Student: The target is a DNA-binding transcriptional regulator of the PadR family, from Bacillota, and the binder is a nanobody.

The target sequence is: MPKVQESPLTETAFLILLAMYKPNHGYGVMQFVMEKTKGRVVFGPGTLYGAINNLAKKGWIKALPAESGERKKEYIITDLGRLQVEAEMKRLREVYRIGEEILKNKGVEIDEKI

The starting nanobody is: EVQLLESGGGEVQPGGSLRLSCAASGFTLSQSIMSWYRQAPGKQREWVSVILPDGTTFYAESVKGRFTISRDNAKNTLYLQMSSLRAEDTAVYYCAKTDSDTVVNIKYWGQGTLVTVKP

Folding the sequences together gives this model.
């Protein structure tokens, strides 16, 4: 059974995986990421498809079978991909808690809007 | 040297229309990912629209159906046609260019043009 990756996910990989919790294609991923990050993250088409191909090679997403006449290739996250996302969420929560503790002890307020 | 110069802002009544322009120099606009952003007083800057080199466009939900992004490649100019304007559209509007086609981060910003929708 392939193991969860030990290093952090890139923001790109993480966001694409999240966009693929339901069947999705490249332009749908672009819209999802732009809306969720309020345009802070914008993919070029080459960057997006390169990242999708890499995630598929790792087995974290899979291409869905095309129906007759399909023009756009859809993908969905796999069980292994979900494990990567869940591990990354746990890592981010830990790092956030460390940062929050240190900054509050120094009187720095953390923006509550997420 | 990459330069972006917005124009076309002004005062308008609710329900009115306005066209913003962004004159680009130092790069070929049609080969870049080009965007509009806006910032209302006291608010964080927010995405409005983007056009990709292949002509595909995306819009923030708050402006979809009311705003249209376009470009004139011969003039190296980006446009934002705004219609059905509302008070919440009052903001400084910015033109933006990504750093490269393969790594998408907003690096180049214009100076902004103010749009005011009167009460």
């Amino acid at each position: 059974m392939p193991k969860v990756q030990e290093s952090p996910l890139t923001e790109t990989a993480f966001l694409i995986l999240l966009a693929m919790y339901k069947p999705n294609h490249g332009y749908g991923v672009m819209q999802f990421v732009m809306e969720k990050t309020k345009g802070r993250v914008v993919f070029g088409p080459g960057t997006l498809y390169g990242a999708i191909n890499n995630l598929a090679k790792k087995g974290w997403i899979k291409a869905l079978p095309a129906e007759s006449g399909e023009r756009k290739k859809e993908y969905i996250i796999t069980d292994l991909g979900r494990l990567q996302v869940e591990a990354e969420m746990k890592r981010l929560r830990e790092v956030y808690r460390i940062g929050e503790e240190i900054l509050k002890n120094k009187g720095v307020e953390i923006d509550e809007k997420i | 040297e990459v330069q972006l110069l917005e124009s076309g802002g002004g005062e308008v009544q609710p329900g009115g229309s306005l066209r913003l322009s962004c004159a680009a120099s130092g790069f070929t606009l049609s080969q870049s990912i080009m965007s509009w952003y806006r910032q209302a007083p006291g608010k964080q800057r927010e995405w409005v629209s983007v056009i990709l080199p292949d002509g595909t466009t995306f819009y923030a939900e708050s402006v979809k159906g009311r705003f249209t992004i376009s470009r004139d490649n011969a003039k190296n100019t980006l446009y934002l046609q705004m219609s059905s304007l509302r008070a919440e559209d009052t903001a400084v509007y910015y033109c933006a260019k990504t750093d490269s086609d393969t790594v998408v981060n907003i690096k180049y910003w214009g100076q902004g043009t103010l749009v005011t929708v009167k009460p």

Where does it sit on the target?

Tutor: It lies against a helix bearing Tyr27, Met30, Gln31, Met34 and Glu35, and the start of a loop running from Lys38 to Gly44. The nanobody's CDR2 covers the helix, while its framework residues Tyr37 and Trp47 hydrogen-bond to the loop's backbone. Numbering is sequential along each chain, not by an antibody scheme. Every structure and effect here is predicted, and none is measured. Each mutant is made from and compared with the reference, the best design so far.

Student: What does Val104Trp in CDR3 do?

Tutor: The predicted effect is strongly negative. Val104 has no steady contact with the target, and with tryptophan there the nanobody cannot be placed reliably. The large ring may be hard to accommodate, but there are no contacts to confirm that.

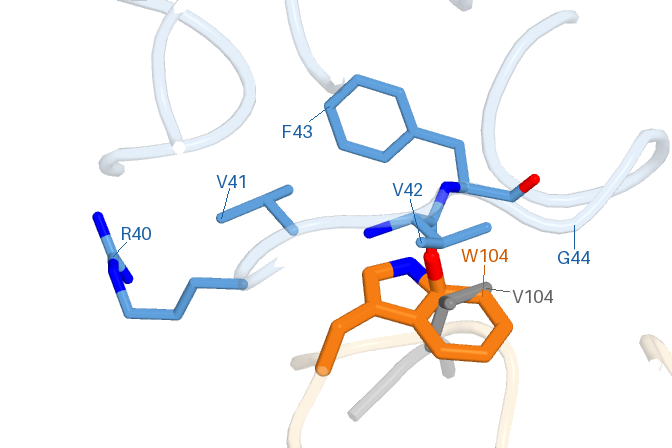
Val104Trp is shown with the old side chain in gray, the new one in orange and target residues Arg40 to Gly44 in blue. Only one of the repeated predictions is pictured each time, with dashes for its possible hydrogen bonds; a bond that most other predictions lack is treated as absent in the text.

Student: And Thr56Val in CDR2?

Tutor: It ranks about level with the reference and is not kept. Threonine and valine have similar shapes, and both rest against the target's Tyr27, which suggests the hydroxyl is dispensable in this design.

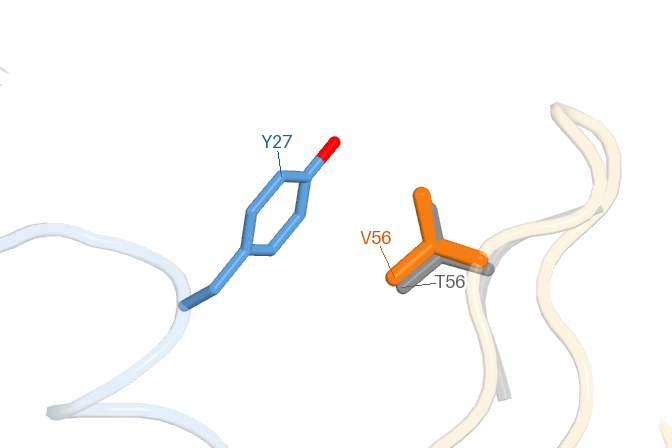
Thr56Val is shown beside target Tyr27.

Student: What about Thr102Leu and Val104Phe together in CDR3?

Tutor: This mutant is predicted to bind far worse. Neither original residue touches the target consistently, and the more hydrophobic pair yields no dependable binding pose. An aromatic ring at 104 is again a suspect, though the two replacements cannot be separated.

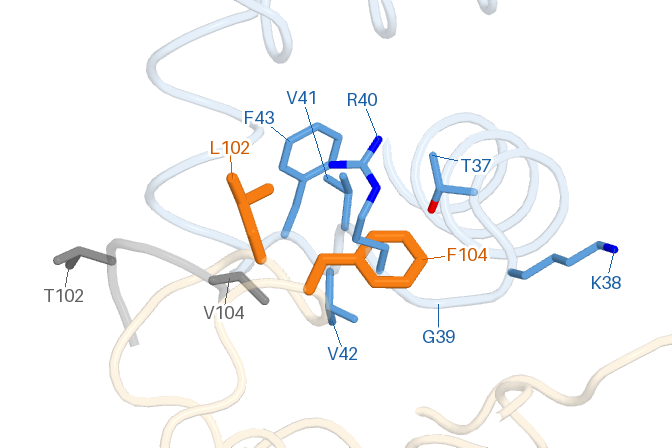
Thr102Leu and Val104Phe are laid onto the earlier design's pose, with target residues Thr37 to Phe43.

Student: How does Val50Ile with Phe58Trp, both in CDR2, fare?

Tutor: It ranks far lower. In the reference, Val50 touches target Met34, and Phe58 lies against Tyr27, Met30, Gln31 and Met34 of the target helix. With both enlarged, the pose becomes uncertain. Crowding is plausible, but this pair alone cannot say which replacement is responsible.

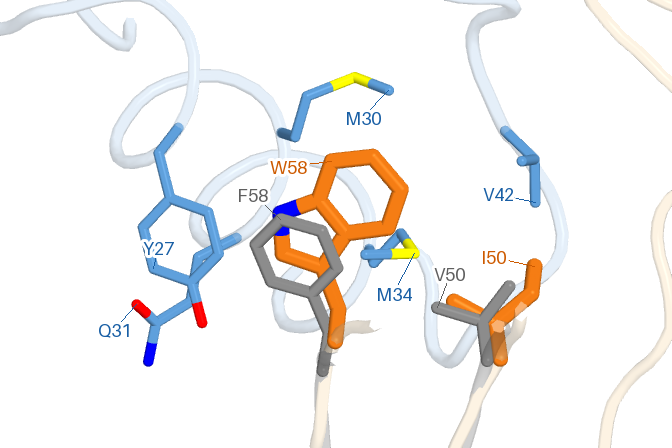
Val50Ile and Phe58Trp appear with target Tyr27, Met30, Gln31, Met34 and Val42.

Student: What happens with Asp101Ser in CDR3?

Tutor: Predicted binding is essentially unchanged. The aspartate only grazes target Gly44 and Thr47, and serine makes no lasting contact. The binder's Lys107 gains a hydrogen bond to the backbone of target Arg40, without evident benefit.

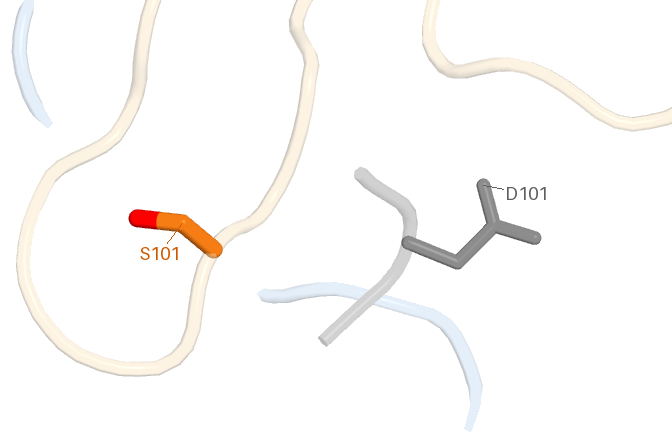
Asp101Ser is shown with the old binder laid onto the new pose and no target residue close enough to draw.

Student: And Phe58Trp by itself?

Tutor: It is computed to be highly unfavorable. Phenylalanine's broad contact with the helix gives way to a complex with no trustworthy arrangement. This replacement is thus enough to do the damage without Val50Ile, probably because the double ring is too large for the space.

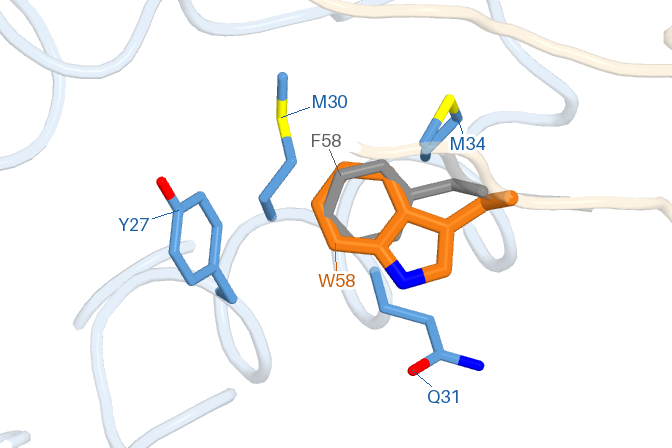
Phe58Trp is shown among target Tyr27, Met30, Gln31 and Met34.

Student: What does Thr102His in CDR3 change?

Tutor: The predicted effect is neutral. Histidine reaches target Thr47, where threonine has no regular partner, but an added contact need not improve a design. The starting nanobody remains the reference.

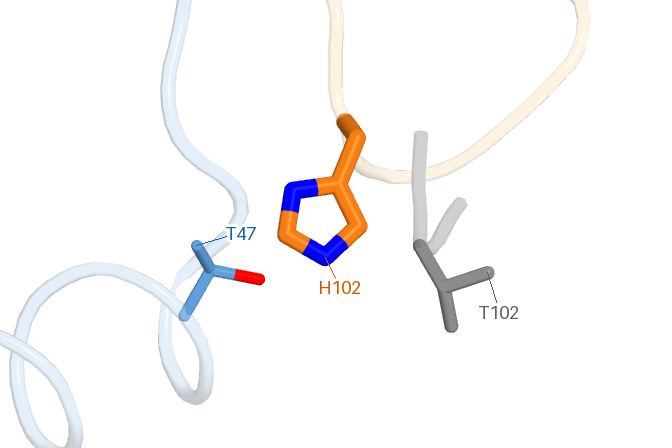
Thr102His appears with target Thr47, the old binder laid onto the new pose.

Student: What about Leu52Tyr in CDR2 with Lys107His in CDR3?

Tutor: This mutant is predicted to bind better and becomes the reference. Leu52 touches only target Met30. Tyrosine keeps that contact, adds Met34 and Pro45, and hydrogen-bonds to the backbone of Phe43, as suits a long ring tipped with a hydroxyl. The binder's Thr98 also settles against target Val42. Neither lysine nor histidine at 107 makes steady contact, so the contacts point toward tyrosine, but the gain belongs to the pair.

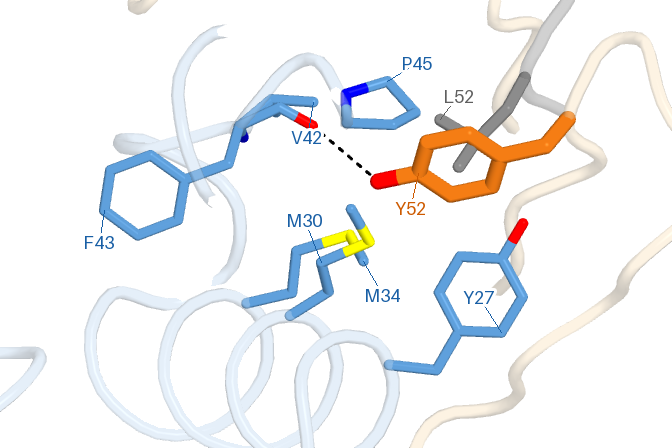
Leu52Tyr is shown with target Tyr27, Met30, Met34, Val42, Phe43 and Pro45.

Student: How does Ile106Val in CDR3 compare?

Tutor: It ranks about the same and is not carried forward. Neither side chain engages the target consistently, so losing one carbon seems to matter little.

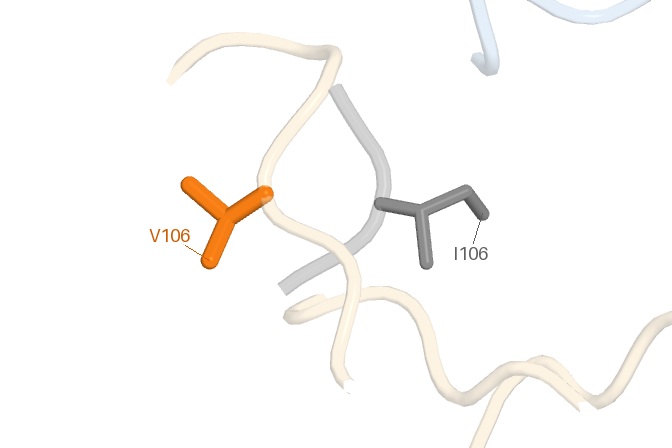
Ile106Val is shown with the old binder laid onto the new pose and no target residue within drawing range.

Student: And Asp54Glu in CDR2?

Tutor: It is expected to bind about equally well, so aspartate stays. Both acids hydrogen-bond to target Tyr27, and the longer one apparently offers nothing extra.

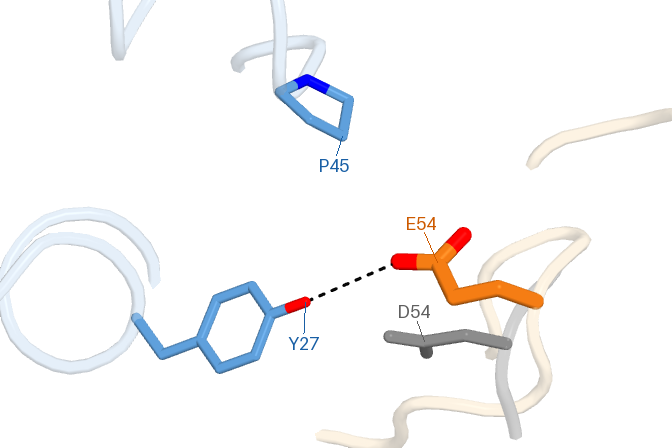
Asp54Glu appears with target Tyr27 and Pro45.

Student: What is the effect of Asn105Thr in CDR3?

Tutor: The predicted effect is positive, and this mutant is the new reference. Asparagine leans on target Arg40, whereas threonine has no stable contact. The binder's Tyr52 also loses target Met30, and its Asp54 loses the bond to Tyr27. These losses do not explain the gain. The branched threonine might influence the shape of CDR3, but that is conjecture.

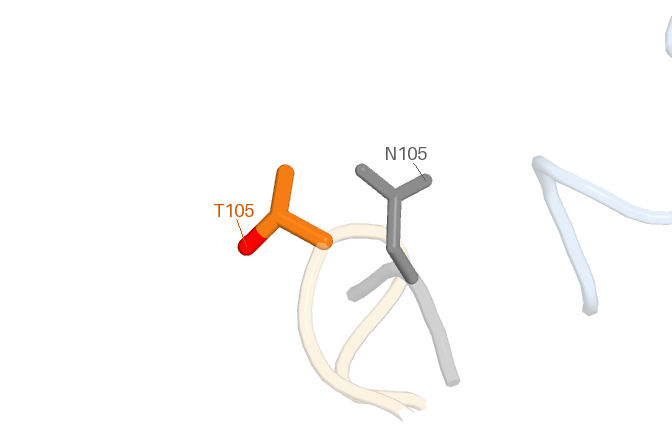
Asn105Thr is shown with the old binder laid onto the new pose and no target residue near enough to include.

Student: What about Ile33Leu in CDR1 with Phe58Thr in CDR2?

Tutor: That mutant is expected to be a much weaker binder. In the reference, Ile33 touches target Val42, and Phe58 covers target Tyr27, Met30 and Met34. The mutant has no reliable pose. A small polar threonine may cover the helix poorly, though the replacement at 33 could also contribute.

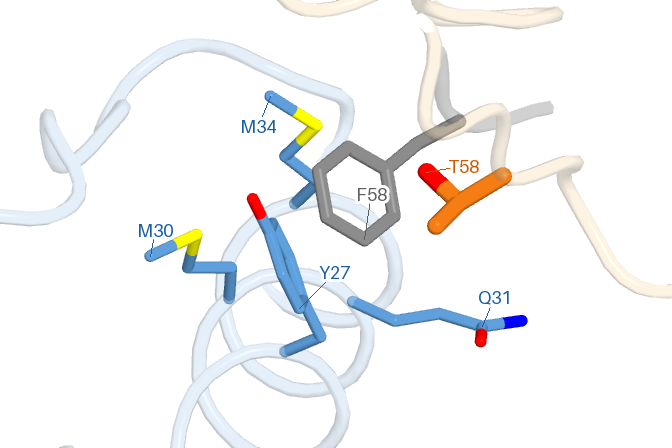
Phe58Thr is shown with target Tyr27, Met30, Gln31 and Met34.

Student: How does His107Thr in CDR3 turn out?

Tutor: It ranks lower, so histidine stays. His107 only brushes target Gly39, Arg40 and Val42, and threonine holds no contact. The binder's Tyr52 trades target Pro45 for Met30, its Phe58 loses Met34, and its Asp54 regains the bond to Tyr27. Histidine may therefore help seat the nanobody despite its light touch.

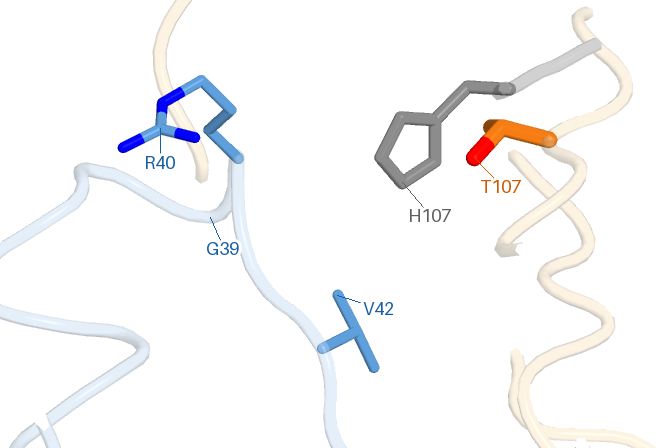
His107Thr appears with target Gly39, Arg40 and Val42.

Student: And Tyr52Lys in CDR2?

Tutor: The mutant is predicted to bind much worse. Lysine lies against target Met30 but gives up tyrosine's bond to the Phe43 backbone and its contact with Pro45. A new bond from the backbone of binder Thr57 to target Tyr27 does not compensate. A flexible, charged chain seems a poor substitute for the rigid ring.

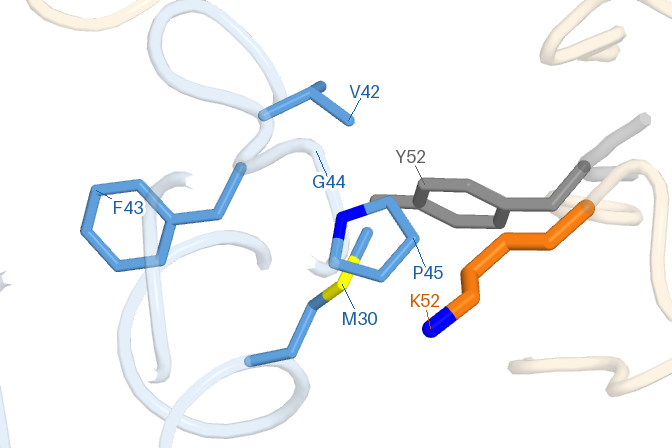
Tyr52Lys is shown with target Met30 and Val42 to Pro45.

Student: What about Tyr52Gly at the same position?

Tutor: It is computed to be very unfavorable. Glycine scarcely reaches target Tyr27, the Phe43 and Pro45 contacts vanish, and the nanobody adopts a different pose. Together with the lysine mutant, this suggests that Tyr52 anchors the reference's orientation.

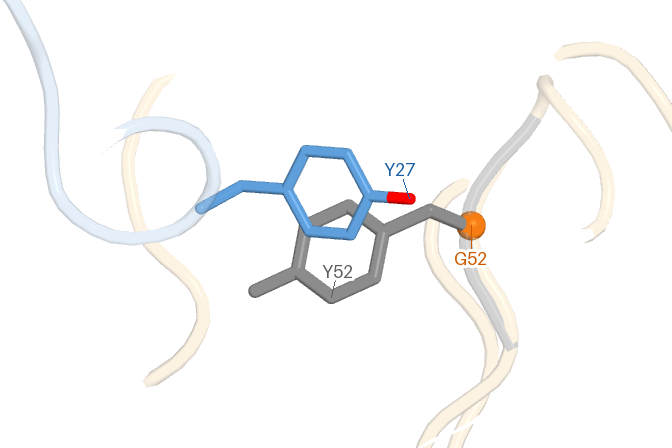
Tyr52Gly appears with target Tyr27, the old binder laid onto the new pose.

Student: What does Phe58Leu in CDR2 do?

Tutor: The ranking hardly moves, and phenylalanine stays. Leucine keeps target Met30 but loses Tyr27 and Met34. Meanwhile the binder's Tyr52 regains Met30, its Asp54 bonds to Tyr27, and its Thr105 bonds to the Val42 backbone. A smaller hydrophobic residue appears tolerable, perhaps because other contacts make up the difference.

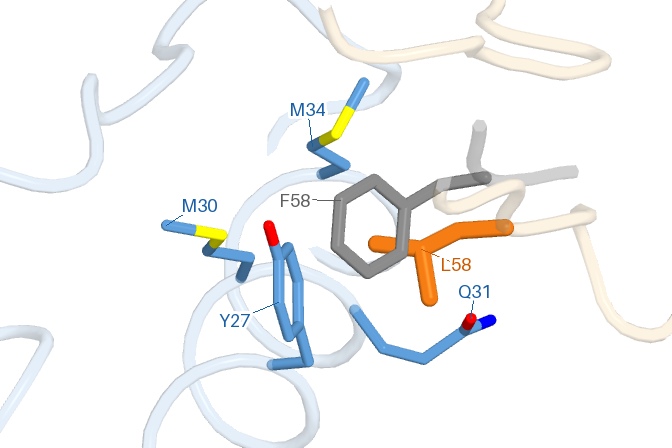
Phe58Leu is shown among target Tyr27, Met30, Gln31 and Met34.

Student: How about Thr98Ile in CDR3?

Tutor: It is expected to be a stronger binder and takes over as the reference. Thr98 has no persistent contact in the preceding reference, while isoleucine nestles against target Val42, a natural pairing of hydrophobic side chains. The binder's Ser100 gains a hydrogen bond to the backbone of target Gly44, and its Thr105 both touches Val42 and bonds to that residue's backbone. Isoleucine may steady CDR3 along the target loop.

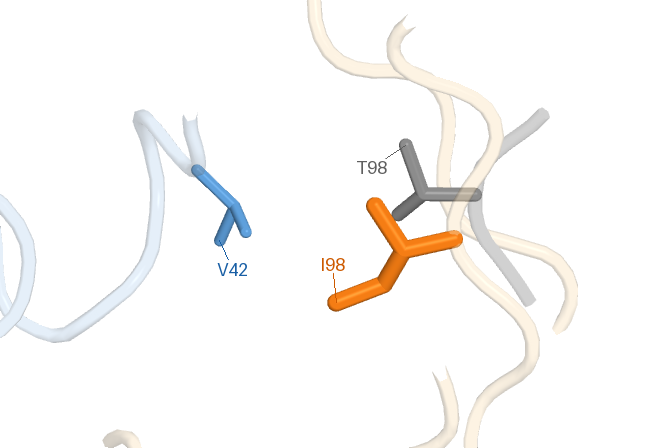
Thr98Ile is shown beside target Val42.

Student: And Thr105Arg in CDR3?

Tutor: The predicted effect is negative, so threonine stays. Arginine hydrogen-bonds to target Thr12 and touches Val41, but both interactions with Val42 disappear, and the binder's His107 loses contact with target Arg40. The long side chain seems to reach new partners at the cost of a closer fit to the loop.

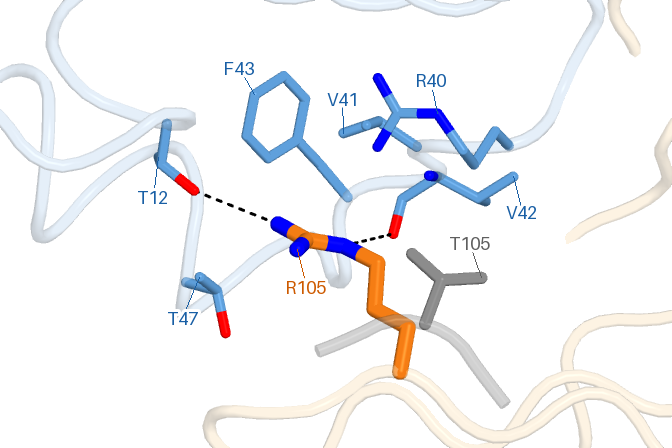
Thr105Arg appears with target Thr12, Arg40 to Phe43, and Thr47.

Student: Which design is best overall?

Tutor: The one carrying Leu52Tyr, Thr98Ile, Asn105Thr and Lys107His. It ranks far higher than the starting nanobody, and its interface is predicted with confidence.

Its sequence is: EVQLLESGGGEVQPGGSLRLSCAASGFTLSQSIMSWYRQAPGKQREWVSVIYPDGTTFYAESVKGRFTISRDNAKNTLYLQMSSLRAEDTAVYYCAKIDSDTVVTIHYWGQGTLVTVKP

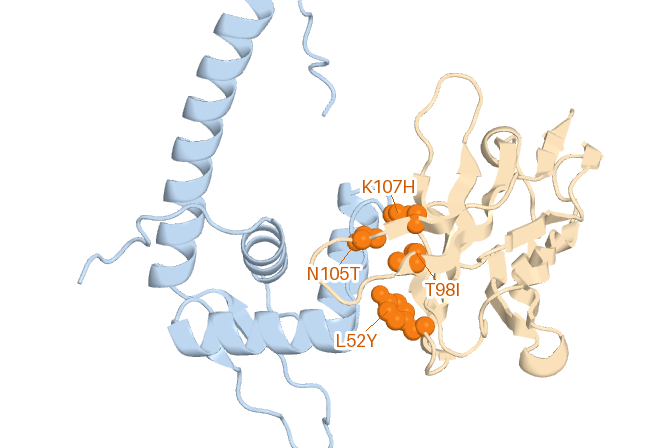
The whole final complex is shown with the target in pale blue, the binder in pale orange and the side chains that differ from the start as orange spheres.

Student: What does this target want from a binder?

Tutor: The predictions favor hydrophobic cover for its helix, together with hydrogen bonds to the backbone of the neighboring loop. The binder's Trp47, Val50 and Phe58 gather around target Met34, while its Tyr37 and Trp47 bond to Gly39 and Lys38, although no mutant tests those framework residues. Position 58 suits phenylalanine or leucine. Position 52 favors tyrosine, which meets target Pro45 and bonds to the Phe43 backbone.

In CDR3, the predictions favor a hydrophobic isoleucine at 98 and a compact, polar threonine at 105, both against target Val42, with the binder's Ser100 bonding to the backbone of Val42 and Gly44. Histidine is preferred to threonine at 107, and in the final model it bonds to the backbone of target Gly39 and rests on Arg40. The single replacements at binder positions 54, 56, 101, 102 and 106 make little difference.

The predictions disfavor tryptophan at 58 or 104, lysine or glycine at 52, and arginine at 105. Threonine at 58 and phenylalanine at 104 are also suspect, though each appears only alongside another replacement.